User: Which surface of Escherichia coli leucine-responsive regulatory protein does this 64-residue minibinder cover?

Target: VDSKKRPGKDLDRIDRNILNELQKDGRISNVELSKRVGLSPTPCLERVRRLERQGFIQGYTALLNPHYLDASLLVFVEITLNRGAPDVFEQFNTAVQKLEEIQECHLVSGDFDYLLKTRVPDMSAYRKLLGETLLRLPGVNDTRTYVVMEEVKQSNRLVIKTR

Starting binder: SEPELTERMNRAMLAGDRAGADRALEAMRRAGVEPPDLAVWRQFVSDYFTKGPREATLTPDLSQ

Here is the predicted structure of the unmutated complex.
Amino acid sequence: VDSKKRPGKDLDRIDRNILNELQKDGRISNVELSKRVGLSPTPCLERVRRLERQGFIQGYTALLNPHYLDASLLVFVEITLNRGAPDVFEQFNTAVQKLEEIQECHLVSGDFDYLLKTRVPDMSAYRKLLGETLLRLPGVNDTRTYVVMEEVKQSNRLVIKTR
Amino acid sequence: SEPELTERMNRAMLAGDRAGADRALEAMRRAGVEPPDLAVWRQFVSDYFTKGPREATLTPDLSQ
């Protein structure tokens, strides 16, 4: 059974403007948000609550400065798994979910299987993570480490057209 | 600190300044960066200038 509606097709212009404003400043007051989108505070709050309930807004969080918080070394890791075991990818996925040190883990197409992102304090911490944790994950055959020399841009912003 | 010296090393490498990168490595040694960690940074700098930026990936020596 195929639904004729998708969540994005139910968004009107004001909903999209709300999402854009919240992407700029998630701590914006409801009073100020309502002014910017042309509503009174009560209907604005009702729209925000609906967008949260419907899953367009998955949550709010703080953006922390890793350089002030002992997380200055940003590393990406390519991981290749052994192809032999039938469940090795599922085992790896389950194991990596438990690792608080890993900020991102992506199963990718191409010459390797996973691209991981991690932030650690220094090389000592990274060598420990690699040797004691990453290389012991299920099925890991090979790794390749990329030290980030400059963080040119990092953004989670989604482009939401308001037409 | 090691993060500040790493930033200095990286800026020197991006500028093509091997002498500057080597000075940052020496500053790391004087600041007490442990020999195994320093060896990784030395290899990184060496690969960058001898093999090229695109080939400067790490294969850390994890021997104890």

Model: It covers a largely hydrophobic patch: the target's strand and loop from Arg144 to Met149, the loop and helical stretch from Asp122 to Leu135, and nearby Leu73. All structures and binding effects here are computed predictions, not laboratory measurements. Each mutant is compared with the reference, the best design so far, initially the starting binder.

User: Would you keep the binder substitution Asp61Lys or drop it?

Model: Either way; predicted binding doesn't shift, so the reference stays. Asp61, in the binder's tail loop, makes a backbone hydrogen bond to target Arg127, while the lysine cannot be placed reliably.

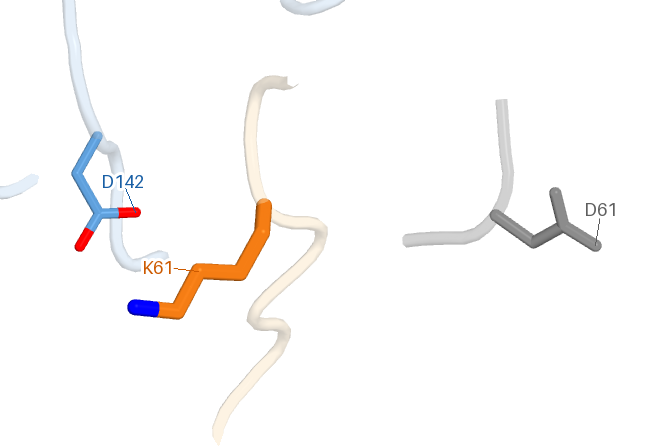
Asp61Lys near target Asp142, with the old binder overlaid on the new pose, the old side chain gray, the new one orange and target residues blue. In every panel, a dashed line is a polar contact in that particular model; some don't hold up in repeat predictions, and the text doesn't count them.

User: In what direction, if any, would Leu62Phe move binding?

Model: None in the predictions, so it isn't adopted. Leu62 in the tail rests against target Arg127 and Leu130. Phenylalanine adds target Tyr126 and a backbone hydrogen bond to Arg127, but binder Pro60 and Asp61 trade their old partners for new ones, so gains and losses may cancel.

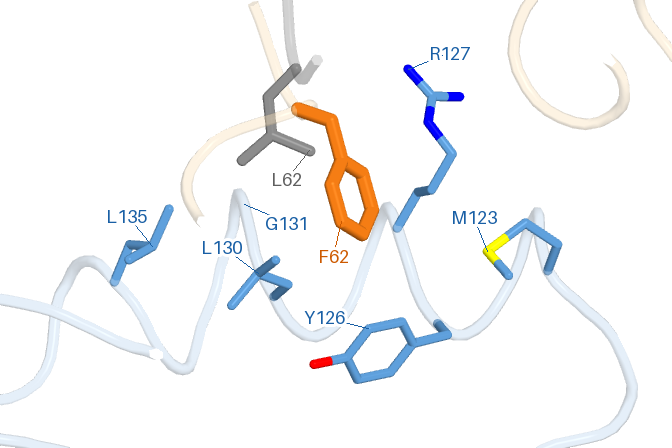
Leu62Phe with target Met123, Tyr126, Arg127, Leu130, Gly131 and Leu135.

User: Would Glu2Trp disrupt binding?

Model: Yes, modelled binding weakens, and glutamate stays. Glu2, in the binder's first helix, lies near the like-charged target Asp122. Removing that charge might seem helpful, but the tryptophan's position is uncertain, and the contacts don't explain the loss.

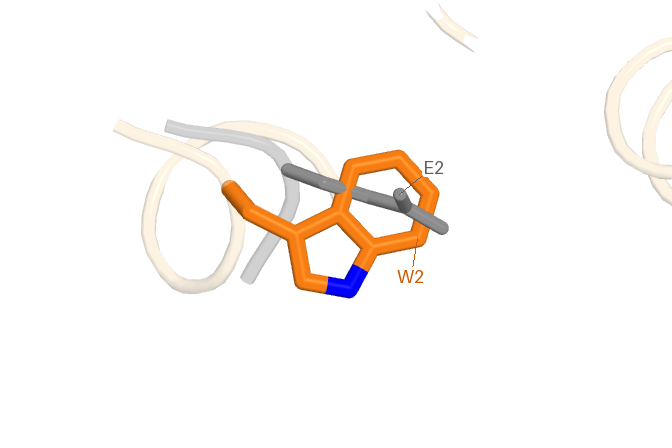
Glu2Trp, with the old binder overlaid on the new pose and no target residue near enough to draw.

User: Rank Met13Phe against the reference: which binds more strongly?

Model: Neither; they are predicted to be equivalent, and the reference stands. Met13 in the first helix touches target Met149. Phenylalanine is also hydrophobic, but where its ring settles is unclear.

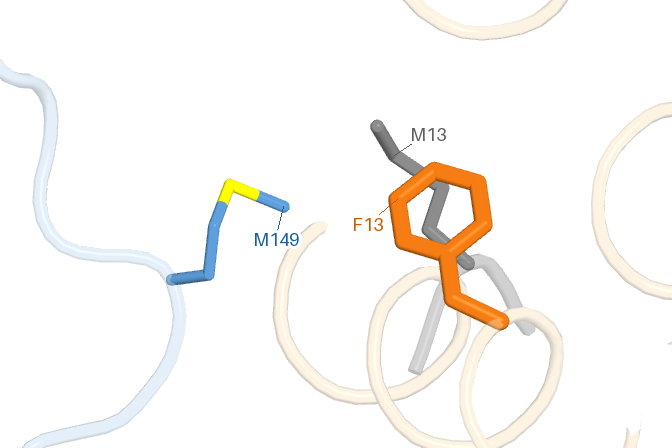
Met13Phe beside target Met149.

User: Which way does affinity move with Pro60Tyr?

Model: Nowhere, as computed, so proline remains. This tail residue lies against target Leu130, and the tyrosine has no dependable placement to compare with it.

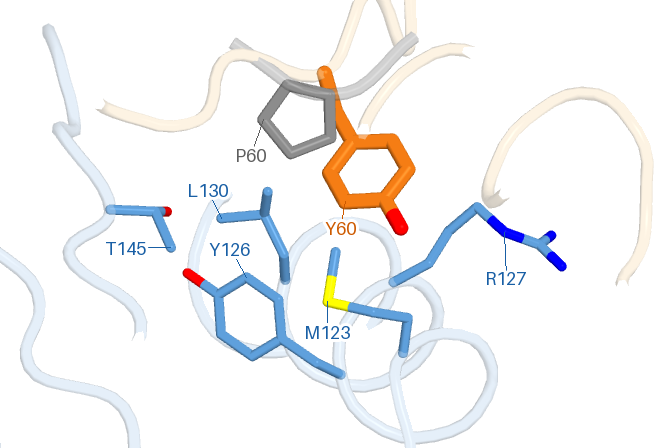
Pro60Tyr with target Met123, Tyr126, Arg127, Leu130 and Thr145.

User: Does Thr57Asp disrupt association with the target?

Model: No, predicted association is unaffected, and the reference holds. Thr57 in the tail hydrogen-bonds to target Arg144 and touches both it and Tyr146. Aspartate could in principle pair with the arginine, but its position is unresolved.

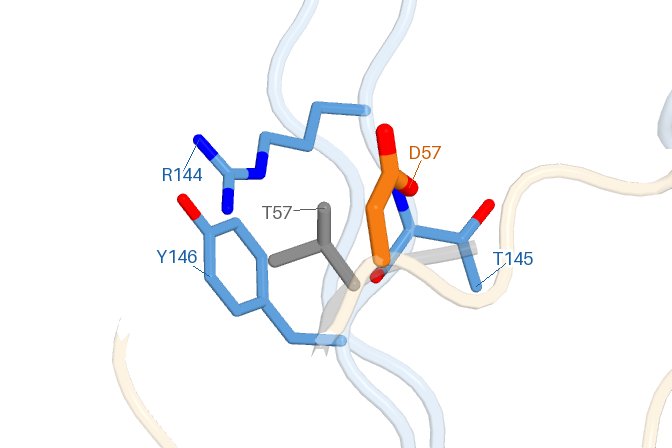
Thr57Asp with target Arg144, Thr145 and Tyr146.

User: Would you keep the Met13Leu mutant or drop it?

Model: Drop it; predicted binding suffers. Binder Met13 meets target Met149, whereas the leucine cannot be located with confidence. Since phenylalanine is tolerated, leucine may lack the reach or shape needed here, though that is only an inference.

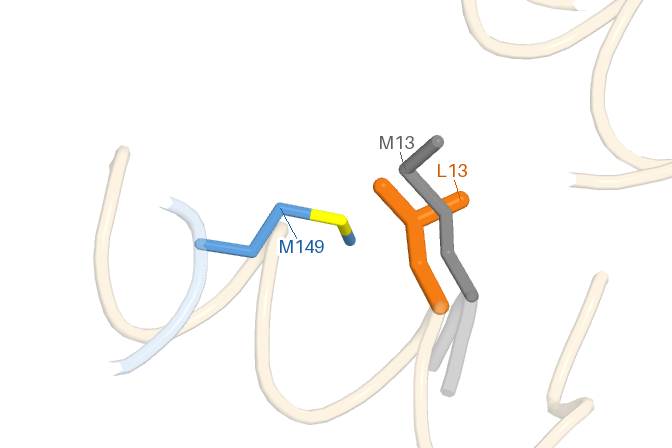
Met13Leu beside target Met149.

User: In what direction, if any, would Asn10Phe move binding?

Model: Upward in the predictions, and this mutant becomes the reference. Asn10, in the first helix, touches only target Met149. Phenylalanine also reaches target Leu73 and Val147, although binder Pro3 loses touch with target Ser72. A large nonpolar ring probably suits this greasy patch better than a small amide, which is costly to withdraw from water.

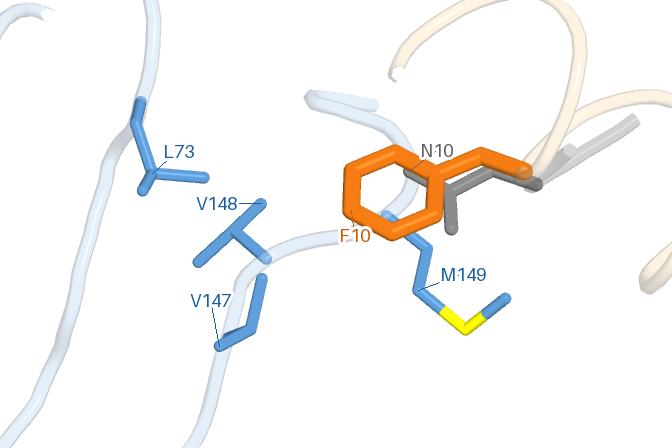
Asn10Phe with target Leu73, Val147, Val148 and Met149.

User: Would Phe44Met disrupt binding?

Model: Probably, according to the model, so phenylalanine stays. Phe44 in the third helix leans on target Met149. Methionine touches both Met149 and Val147, and binder Ser63 gains target Leu135, but the tail gives up contacts with target Arg127 and Leu130. Those losses, or the missing flat ring, may outweigh the gains.

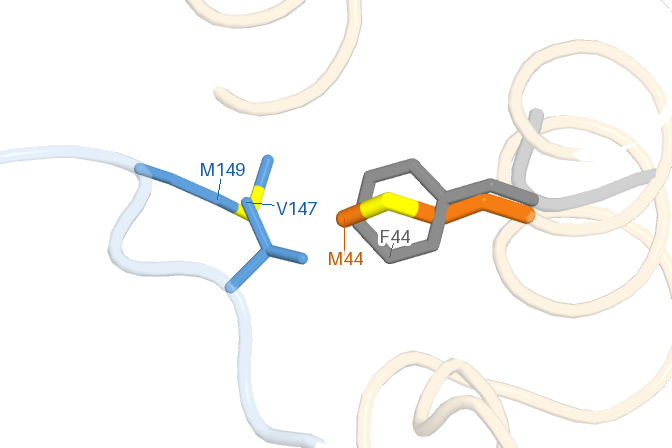
Phe44Met with target Val147 and Met149.

User: Rank Pro60Phe against the reference: which binds more strongly?

Model: The mutant is predicted to be stronger, and it is carried forward. In the reference, binder Pro60 touches target Tyr126, Arg127 and Leu130. Phenylalanine keeps these and extends to Met123 and Thr145, spanning the target's helix and strand. Target Arg127 also gains binder Pro36 while losing Asp61 and Leu62. Broader packing may help, though the similar tyrosine brings no gain in the starting binder, so context or its hydroxyl may matter.

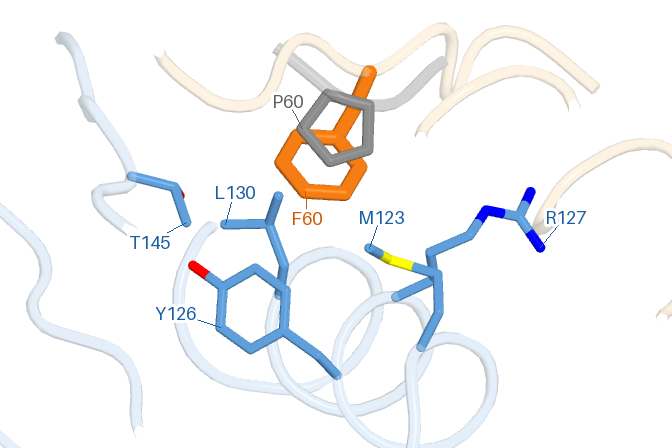
Pro60Phe with target Met123, Tyr126, Arg127, Leu130 and Thr145.

User: Which way does affinity move with Leu62Phe on this reference?

Model: Slightly upward, as computed, making this the new reference. Binder Leu62 now only grazes target Leu135, while phenylalanine lies against Leu130, Gly131 and Leu135. Glycine's lack of a side chain can leave room for a ring on a helix surface. The same substitution is neutral in the starting binder, which suggests that its value depends on how the tail sits.

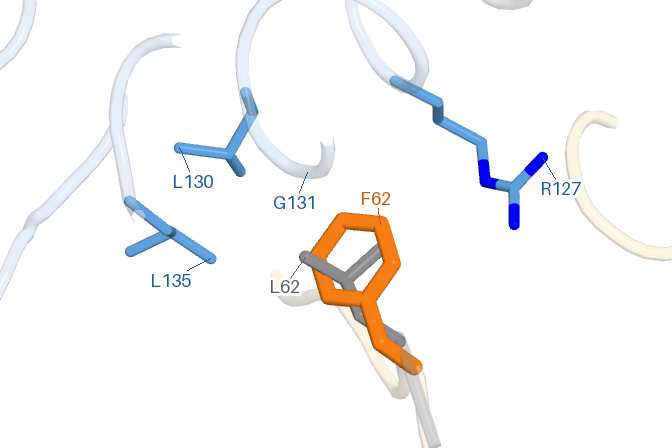
Leu62Phe with target Arg127, Leu130, Gly131 and Leu135.

User: Does Met28Leu disrupt association?

Model: No, modelled association is unchanged, as is the reference. Neither residue at this second-helix position contacts the target consistently. Binder Glu2 picks up contact with target Asp122, without evident benefit.

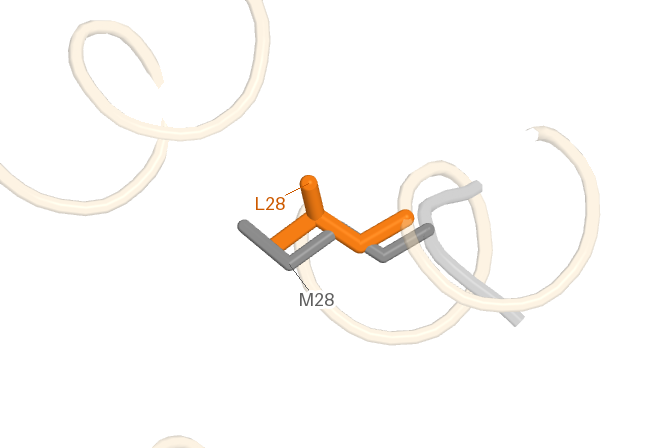
Met28Leu, with no target residue near enough to draw.

User: Would you keep Phe60Gly or drop it?

Model: Either way; expected binding is about the same, so the reference retains Phe60. Glycine gives up the ring's broad packing and merely brushes target Leu130 and Thr143, while binder Phe62 loses target Gly131 and Leu135. Meanwhile, binder Thr57 hydrogen-bonds to target Arg144, which binder Thr59 also touches. A more flexible tail may compensate by settling against the strand, so the ring appears dispensable.

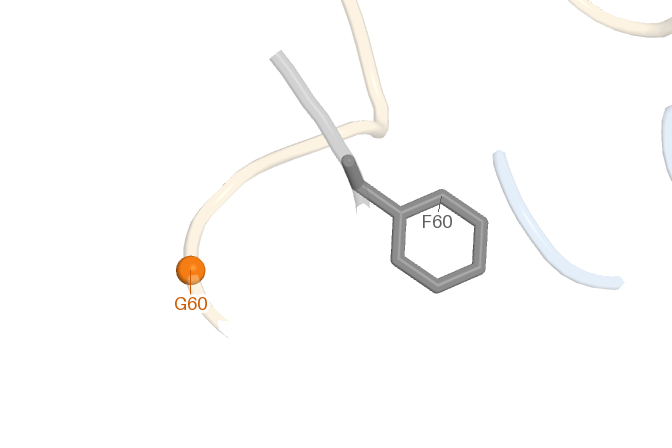
Phe60Gly, with the old binder overlaid on the new pose and no target residue near enough to draw.

User: In what direction, if any, would Trp41Ile move binding?

Model: Sharply downward in the predictions, so tryptophan stays. From the third helix, Trp41 spans target Leu73, Met123 and Val147; isoleucine reaches only Met123. Binder Asp37 and Val40 also lose their packing around target Met123, and new hydrogen bonds from binder Glu2 to target Ser124 don't compensate. The broad indole ring likely anchors this helix in a way a smaller, branched side chain cannot.

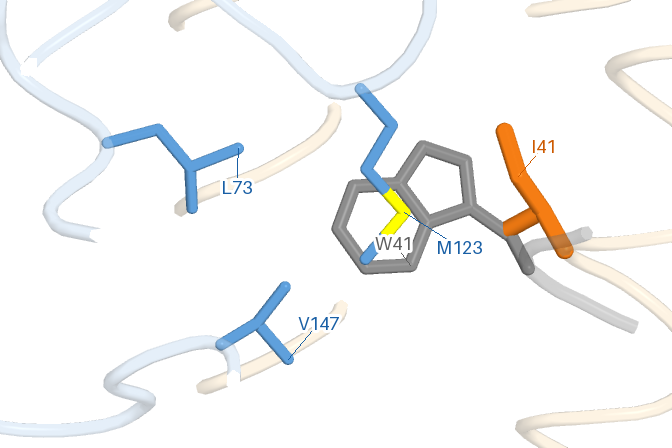
Trp41Ile with target Leu73, Met123 and Val147.

User: Would Pro36Thr disrupt binding?

Model: No, computed binding looks undisturbed, and the reference stands. Pro36 in the third helix rests on target Arg127, and threonine makes a backbone hydrogen bond to it instead. Binder Asp37 gains a hydrogen bond to the backbone of target Ser124, and binder Phe62 reaches Arg127, with no net advantage.

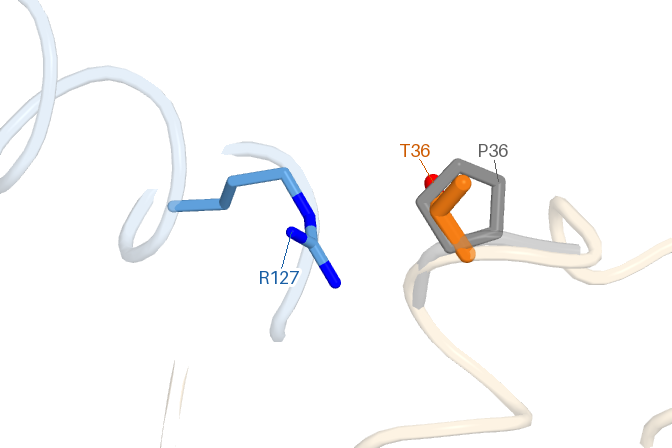
Pro36Thr beside target Arg127.

User: Rank Thr57Val against the reference: which binds more strongly?

Model: Neither; the predictions are comparable, so threonine remains. Here binder Thr57 touches target Tyr146. The similarly sized valine also touches Arg144, while binder Leu58 loses target Met123. With aspartate tolerated too, the threonine hydroxyl seems unnecessary.

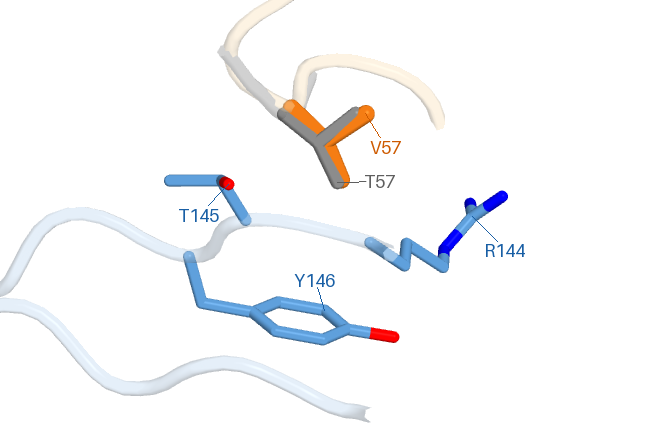
Thr57Val with target Arg144, Thr145 and Tyr146.

User: Which design is best overall?

Model: The one combining Asn10Phe, Pro60Phe and Leu62Phe. It is predicted to bind far better than the starting binder, with moderate confidence in the modelled interface.

Final binder: SEPELTERMFRAMLAGDRAGADRALEAMRRAGVEPPDLAVWRQFVSDYFTKGPREATLTFDFSQ

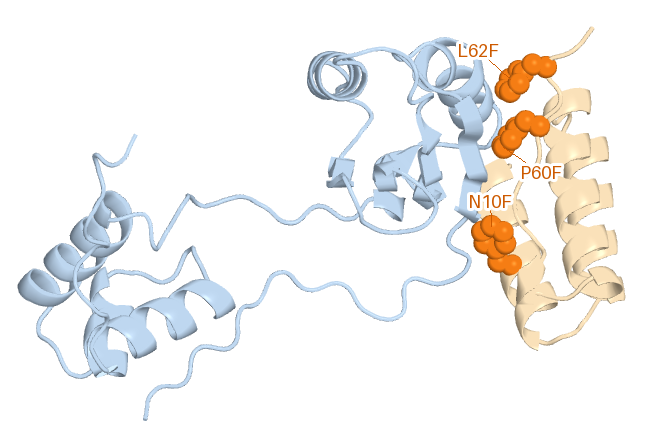
The whole final complex, with the target pale blue, the binder pale orange and the side chains from Asn10Phe, Pro60Phe and Leu62Phe as orange spheres.

User: What does this target want from a binder?

Model: The predictions favor large aromatic side chains over target Leu73, Met123, Val147 and Met149: tryptophan at binder position 41, phenylalanine at 10 and probably phenylalanine at 44, with methionine or phenylalanine at 13. Binder Asp37 forms a salt bridge with target Arg127, and binder Leu58 pairs backbone to backbone with target Thr145, though neither is tested by substitution.

In the tail, the predictions favor phenylalanine at 60 and, slightly, at 62 alongside it, facing the target's helix, although glycine at 60 does about as well in that setting. Binder positions 28, 36, 57 and 61 tolerate the substitutions tried. The changes to avoid are Trp41Ile above all, then Met13Leu, Glu2Trp and probably Phe44Met.